The starting design is an 81-residue helical minibinder directed at a DUF6879 domain-containing protein from Pilimelia anulata. All structures and binding outcomes described here are computed predictions, not measurements.

Target sequence: MLHEVDRDEFVARYSAIEREWVHMELRDFYGVPGDFEAFAQWRRGEPVDNSYLDDWHALVSRLSGEGKSLRRIKVVCEPLGEYHRFSYETIDDIVRAGEPTRWCGRDKLTALRLPATDFYVLDQRTAMFLHYDGQGVVSKRLVTEDPELVRFCRAVFEDVWPLATDHHDYRPRI

Starting binder sequence: NPLRAVFTAEELELFYRLLERSDPSEVSRLERSLERRLARLEDSGDDSPEVRRRKAALRVLLRIIREFKKTGKRSWSFDER

Computed backbone of the complex, before any changes:
Amino acid sequence: MLHEVDRDEFVARYSAIEREWVHMELRDFYGVPGDFEAFAQWRRGEPVDNSYLDDWHALVSRLSGEGKSLRRIKVVCEPLGEYHRFSYETIDDIVRAGEPTRWCGRDKLTALRLPATDFYVLDQRTAMFLHYDGQGVVSKRLVTEDPELVRFCRAVFEDVWPLATDHHDYRPRI
Amino acid sequence: NPLRAVFTAEELELFYRLLERSDPSEVSRLERSLERRLARLEDSGDDSPEVRRRKAALRVLLRIIREFKKTGKRSWSFDER
Repeated sequence: MLHEVDRDEFVARYSAIEREWVHMELRDFYGVPGDFEAFAQWRRGEPVDNSYLDDWHALVSRLSGEGKSLRRIKVVCEPLGEYHRFSYETIDDIVRAGEPTRWCGRDKLTALRLPATDFYVLDQRTAMFLHYDGQGVVSKRLVTEDPELVRFCRAVFEDVWPLATDHHDYRPRI
Repeated sequence: NPLRAVFTAEELELFYRLLERSDPSEVSRLERSLERRLARLEDSGDDSPEVRRRKAALRVLLRIIREFKKTGKRSWSFDER
């Protein structure tokens, strides 16, 4: 059973993991309030001040320092659009802090069954989903502990992970 | 329109969409984050054109957020040109 949660509960759940998360991102663009000004600076060719990532960096550093595993896949269309070119240039500090991130071209996933939207799987027990409107802004956050859905999302992540390229080895087509 | 000197209409539309979809606590967290960023730039003593533009941009966004928190509405229309 899927049920809706607000942002605070969504954040509280992934902040309180016991062992791990896996996180799959499926969009080419995200409307995120916290990175709005940095992305605008980047589009103008200006140096980007990464302080918009301070809170995320602190969370990742804490969880990784506690020995927890935080894996992320970014499924992208190449040549990369502007948002992912920005993201590629700016996430290195997060990856080094303890969230290994791999990039996967969507064309490698043609025959795979994927969830309709971005998800986390927490501790192999909880699946959480982020739905977006047509402008890339989060419109709904769903949570489930249904074992079948959790296993499905986790298996998808694990099937894609070996197809994806580690951030430090990734050389995107632009 | 002084906001358009800093941001395109498309950027401002996106920013207002982000505020409209955010709950009050998320808007308040964003406001505090932008205040911290602005304070660091003001304390840096860096007076380069690039830093002046960043400070102006942050002041614009903070003005938008504060008016949005008071009224629940946009501070101007994108049809103003």

Binder helix 2 lies across a largely nonpolar patch, with L14 and F15 against target F36 and L18 against target G31, V32, P33 and V137. Binder L30 in helix 3 and L61 in helix 4 also reach this patch. Salt bridges surround it, including those from binder E11 to target R43 and R44, binder E26 to target R7, and several arginines of helices 3 and 4 to acidic target residues.

## Trial 1: E26M

Against the running best, here the starting design, E26M likely loses on binding. Binder E26 lies against target R7 and forms a salt bridge with it, whereas the variant cannot be placed reliably on the target. Methionine offers length but no charge, so the missing ion pair is the probable cost.

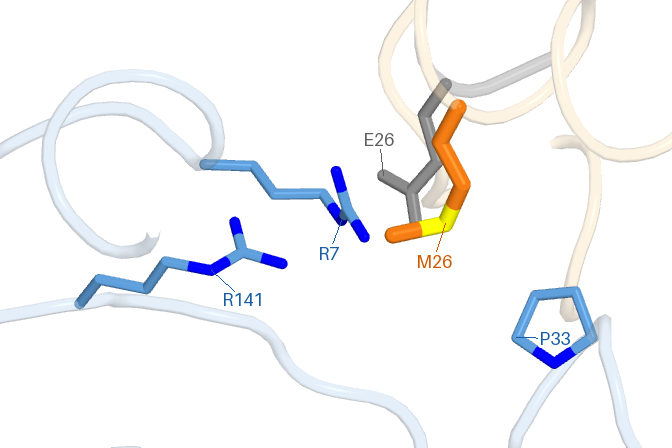
E26M is shown near target R7, P33 and R141, with the old side chain in gray, the new one in orange and target residues in blue. Dashes in these pictures mark polar contacts in a single prediction; the discussion ignores those that don't recur across predictions.

## Trial 2: F15P

Engineered into the running best, F15P is predicted to loosen binding greatly. Binder F15 rests on target F36, and with proline no dependable binding mode emerges. Proline both removes an aromatic ring and tends to break helices, and either effect could be responsible.

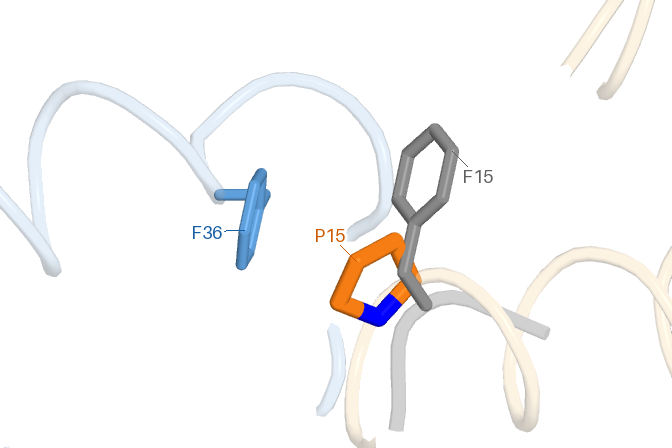
F15P is shown beside target F36.

## Trial 3: L18G

Of the running best and the L18G variant, the better predicted binder is the running best. Binder L18 covers target G31, V32, P33 and V137, while the variant's placement is uncertain. Glycine presumably leaves this nonpolar surface uncovered and may also destabilize helix 2.

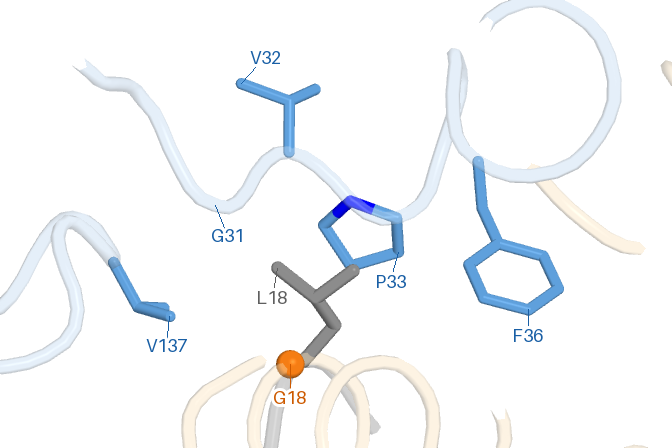
L18G is shown among target G31, V32, P33, F36 and V137.

## Trial 4: E26K

E26K sharply weakens predicted binding. Lysine cannot replace the glutamate's salt bridge to target R7, and the variant has no well-defined position on the target. The penalty exceeds that of neutral methionine, which suggests that repulsion from the arginine adds to the lost attraction.

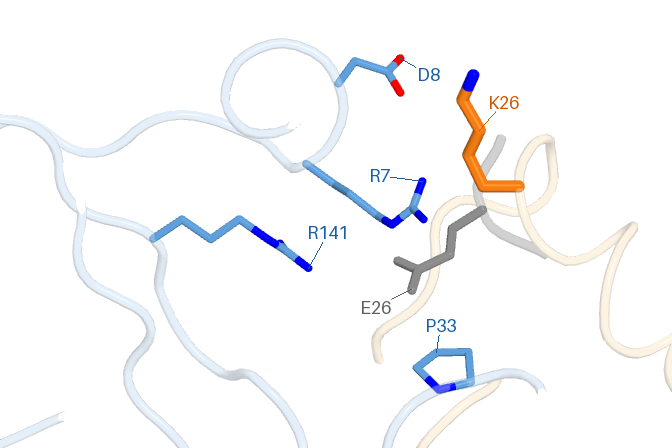
E26K is shown with target R7, D8, P33 and R141.

## Trial 5: R21T

R21T is a large predicted loss for binding. Binder R21, in helix 2, leans on target V137, and the variant gives no trustworthy complex to compare. Threonine may be too short to reach the valine, and its branched side chain is less suited to a helix.

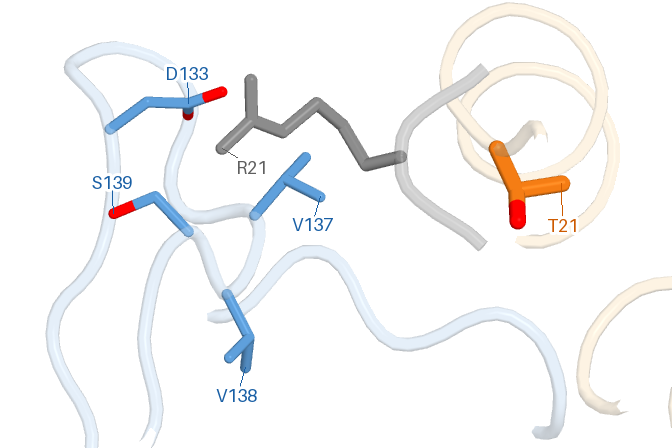
R21T, laid onto the earlier design's pose, is shown with target D133, V137, V138 and S139.

## Trial 6: E11I

Against the running best, E11I likely loses on binding by a wide margin. Binder E11 touches target F36 while pairing with target R43 and R44. How the variant sits is unresolved, but isoleucine cannot form either salt bridge, which probably accounts for the loss.

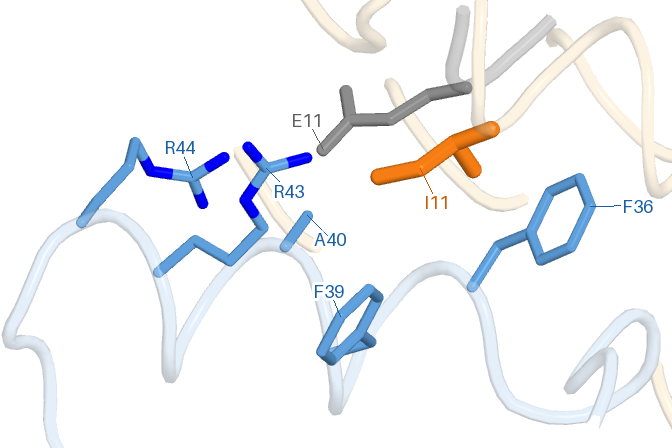
E11I is shown with target F36, F39, A40, R43 and R44.

## Trial 7: L14Y

Introduced into the running best, L14Y is predicted to tighten binding. Leucine contacts only target F36. Tyrosine keeps that contact, extends to target F29 and G31, and hydrogen-bonds to the backbone of target Q135. The larger ring and its hydroxyl appear to link two target loops.

Elsewhere, binder E11 loses its salt bridge to target R43, binder L18 leaves target V32, and binder D23 no longer sits near the like charge of target D6. L14Y is carried forward.

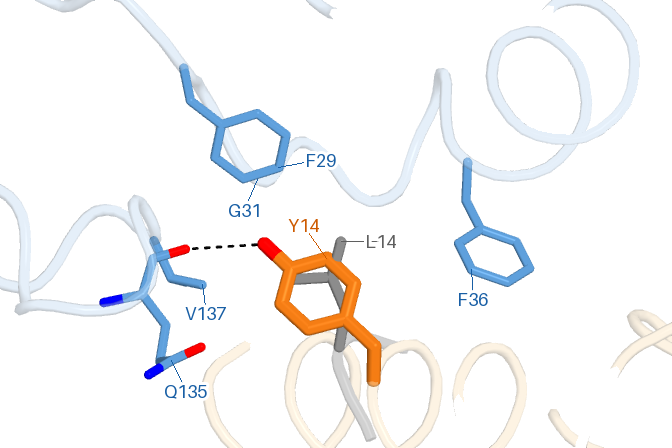
L14Y is shown among target F29, G31, F36, Q135 and V137.

## Trial 8: L30E

Between the running best and the L30E variant, the running best is expected to bind far better. Binder L30 sits against target P33, and the variant finds no reliable orientation. A plausible reason is the cost of pressing a charged carboxylate against a nonpolar proline ring.

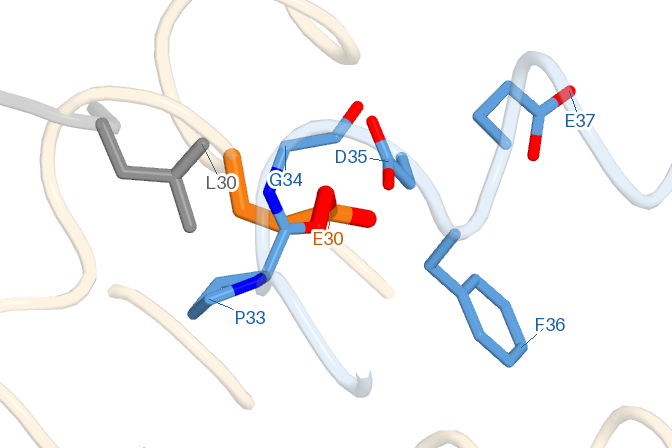
L30E is shown beside target P33, G34, D35, F36 and E37.

## Trial 9: R40N

R40N leaves predicted binding about unchanged. In the running best, binder R40 in helix 3 forms a salt bridge with target D54, while asparagine makes no persistent contact. New interactions may compensate: binder E26 pairs with target R141, and binder R37 engages target E37 and S51. The substitution is not kept.

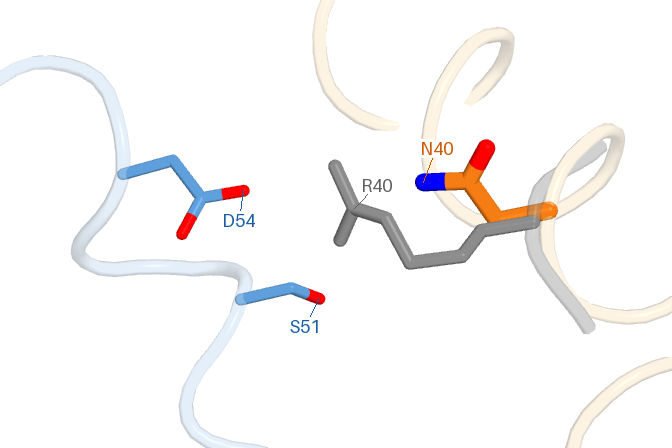
R40N is shown with target S51 and D54.

## Trial 10: R29Q

R29Q is a predicted gain for binding. Binder R29, in helix 3, forms a salt bridge with target D8 but lies close to the positive charge of target R7. Glutamine instead hydrogen-bonds to both target R7 and D55, so a neutral amide seems to suit this site of mixed charge. Binder R37 also gains a salt bridge to target E37 and a hydrogen bond to target S51. R29Q joins L14Y in the running best.

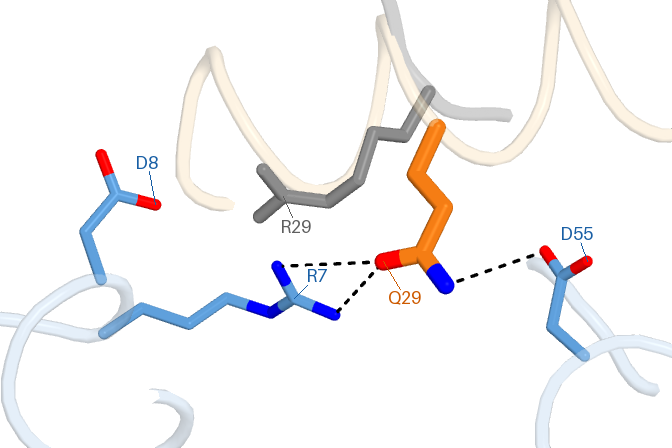
R29Q is shown with target R7, D8 and D55.

## Trial 11: E50K

Against the running best, E50K likely wins on binding. Both side chains at this helix 4 position only graze target P47, so direct contacts do not explain the result. Lysine may be more compatible at a distance with the acidic target residues E46 and D49. Binder R37 meanwhile trades its contacts with target S51 for a hydrogen bond to the backbone of target G34. E50K is carried forward.

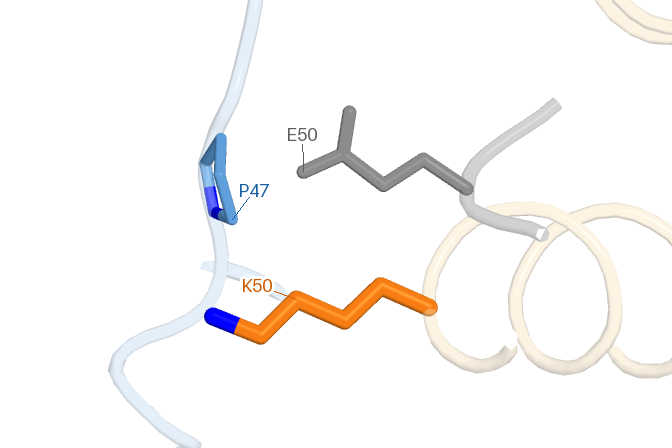
E50K is shown beside target P47.

## Trial 12: L61N

Built into the running best, L61N loosens modelled binding. Binder L61 lies against target F36 and E37, whereas asparagine only hydrogen-bonds to the latter. Binder Y14 also loses its contacts with target G31, Q135 and V137. New contacts from binder R21 to target D133 and Q135, and from binder D23 to target R141, apparently cannot make up for the poorer nonpolar packing.

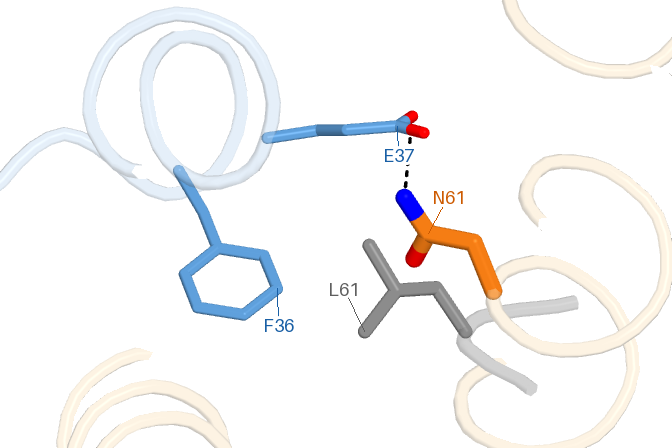
L61N is shown with target F36 and E37.

## Trial 13: Q29D

Of the running best and the Q29D variant, the stronger computed binder is the running best. Glutamine's hydrogen bonds give way to a salt bridge with target R7, but aspartate also lies near the negative charge of target D55. Binder Y14 loses contact with target G31, F36 and Q135, although binder F7, E11 and R21 gain some packing. Local repulsion and the disturbed tyrosine may both contribute.

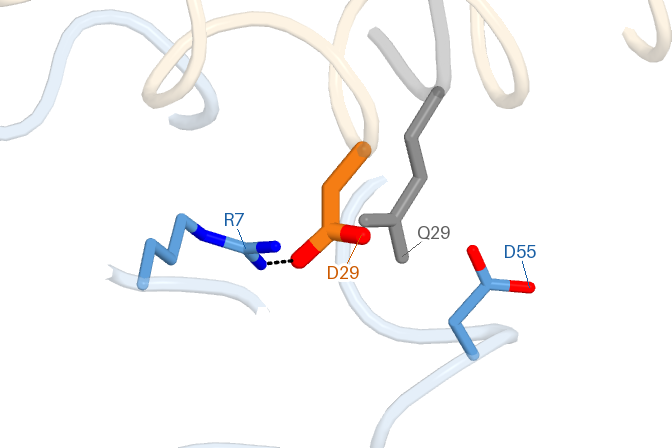
Q29D is shown with target R7 and D55.

## Trial 14: K50R

K50R is predicted to leave binding essentially unchanged. Arginine settles against target P47, which lysine only brushes, with no evident benefit. The tie is consistent with charge mattering more than packing here, and the running best retains lysine.

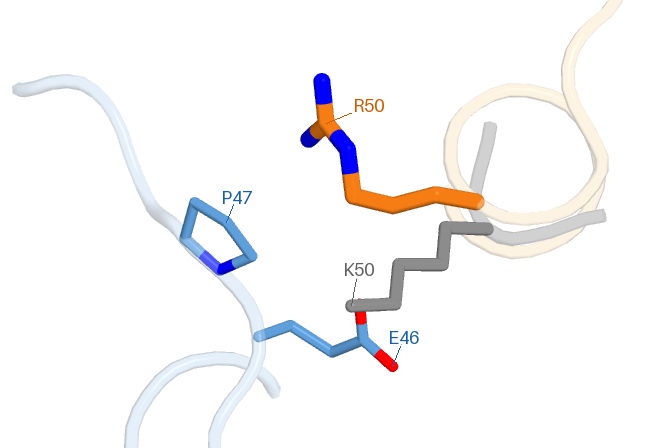
K50R is shown with target E46 and P47.

## Trial 15: E11D

E11D is a large loss for predicted binding. In the running best, binder E11 contacts target F36 and again bridges both target R43 and R44. Aspartate keeps the first two contacts but loses R44. Binder Y14 also parts from target G31, Q135 and V137, while binder D23 and R37 gain contacts with target R141 and S51, respectively. Taken with E11I, this suggests that the position needs glutamate's reach as well as its charge.

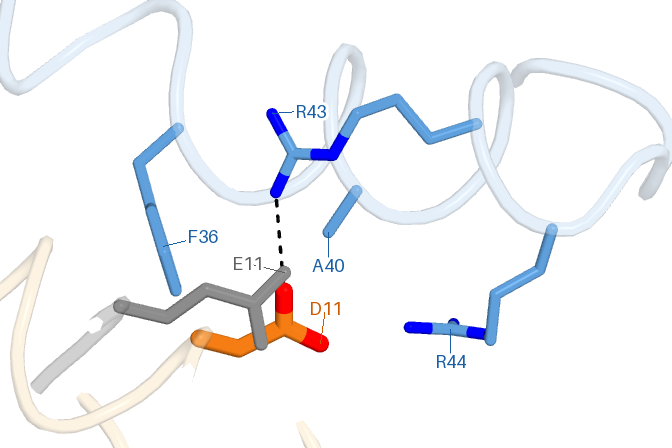
E11D is shown with target F36, A40, R43 and R44.

## Trial 16: Q29R

Against the running best, Q29R likely loses on binding. Restoring arginine removes the hydrogen bonds to target R7 and D55 and returns a positive charge beside target R7. Binder R37 also loses its salt bridge to target E37. Both charged residues tried here fare worse than glutamine, probably because each meets a like charge.

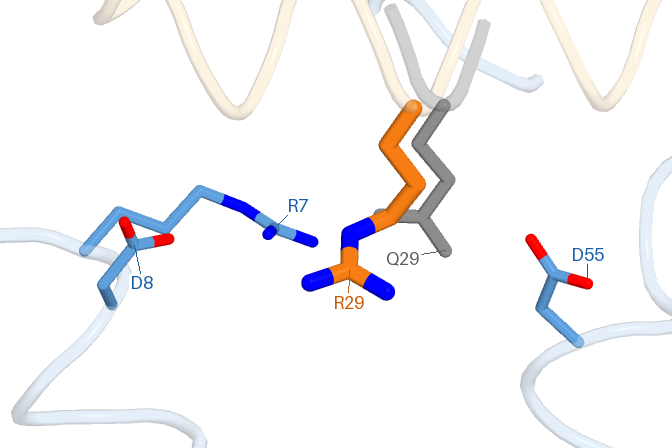
Q29R is shown with target R7, D8 and D55.

## The final design

The overall best design carries L14Y, R29Q and E50K. It is predicted to bind far better than the starting design, and its interface is modelled with confidence.

Final binder sequence: NPLRAVFTAEELEYFYRLLERSDPSEVSQLERSLERRLARLEDSGDDSPKVRRRKAALRVLLRIIREFKKTGKRSWSFDER

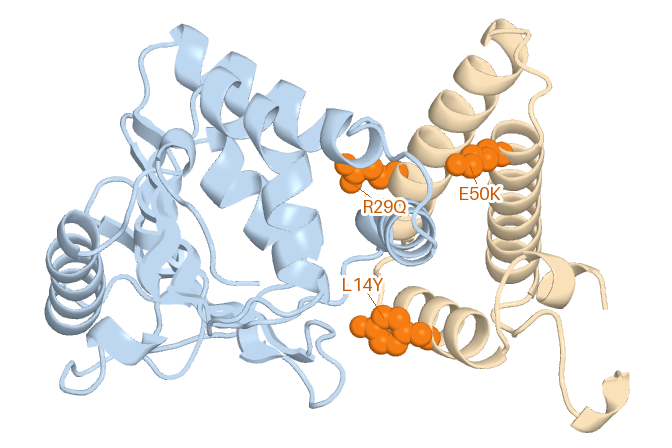
The final complex is shown with the target in pale blue, the binder in pale orange and the side chains that differ from the start as orange spheres.

The predictions favor a binder that covers target F36, P33 and V137 with bulky, mostly nonpolar side chains. Binder F15, L18, L30 and L61 provide this cover, along with the long side chain of R21, which also pairs with target D133 in the final design. Tyrosine at binder position 14 extends the packing and adds a hydrogen bond to the target backbone.

Around this core, the predictions favor glutamate at binder position 11 for target R43 and R44, glutamate at 26 for target R7, and neutral glutamine at 29 between target R7 and D55. Lysine and arginine serve about equally at binder position 50, and position 40 tolerates asparagine. The binder changes to avoid, on this computed evidence, are proline or glycine at the contact positions of helix 2, small polar or charged residues in the nonpolar core, shorter side chains at 11 or 21, loss of the negative charge at 11 or 26, and a charge of either sign at 29.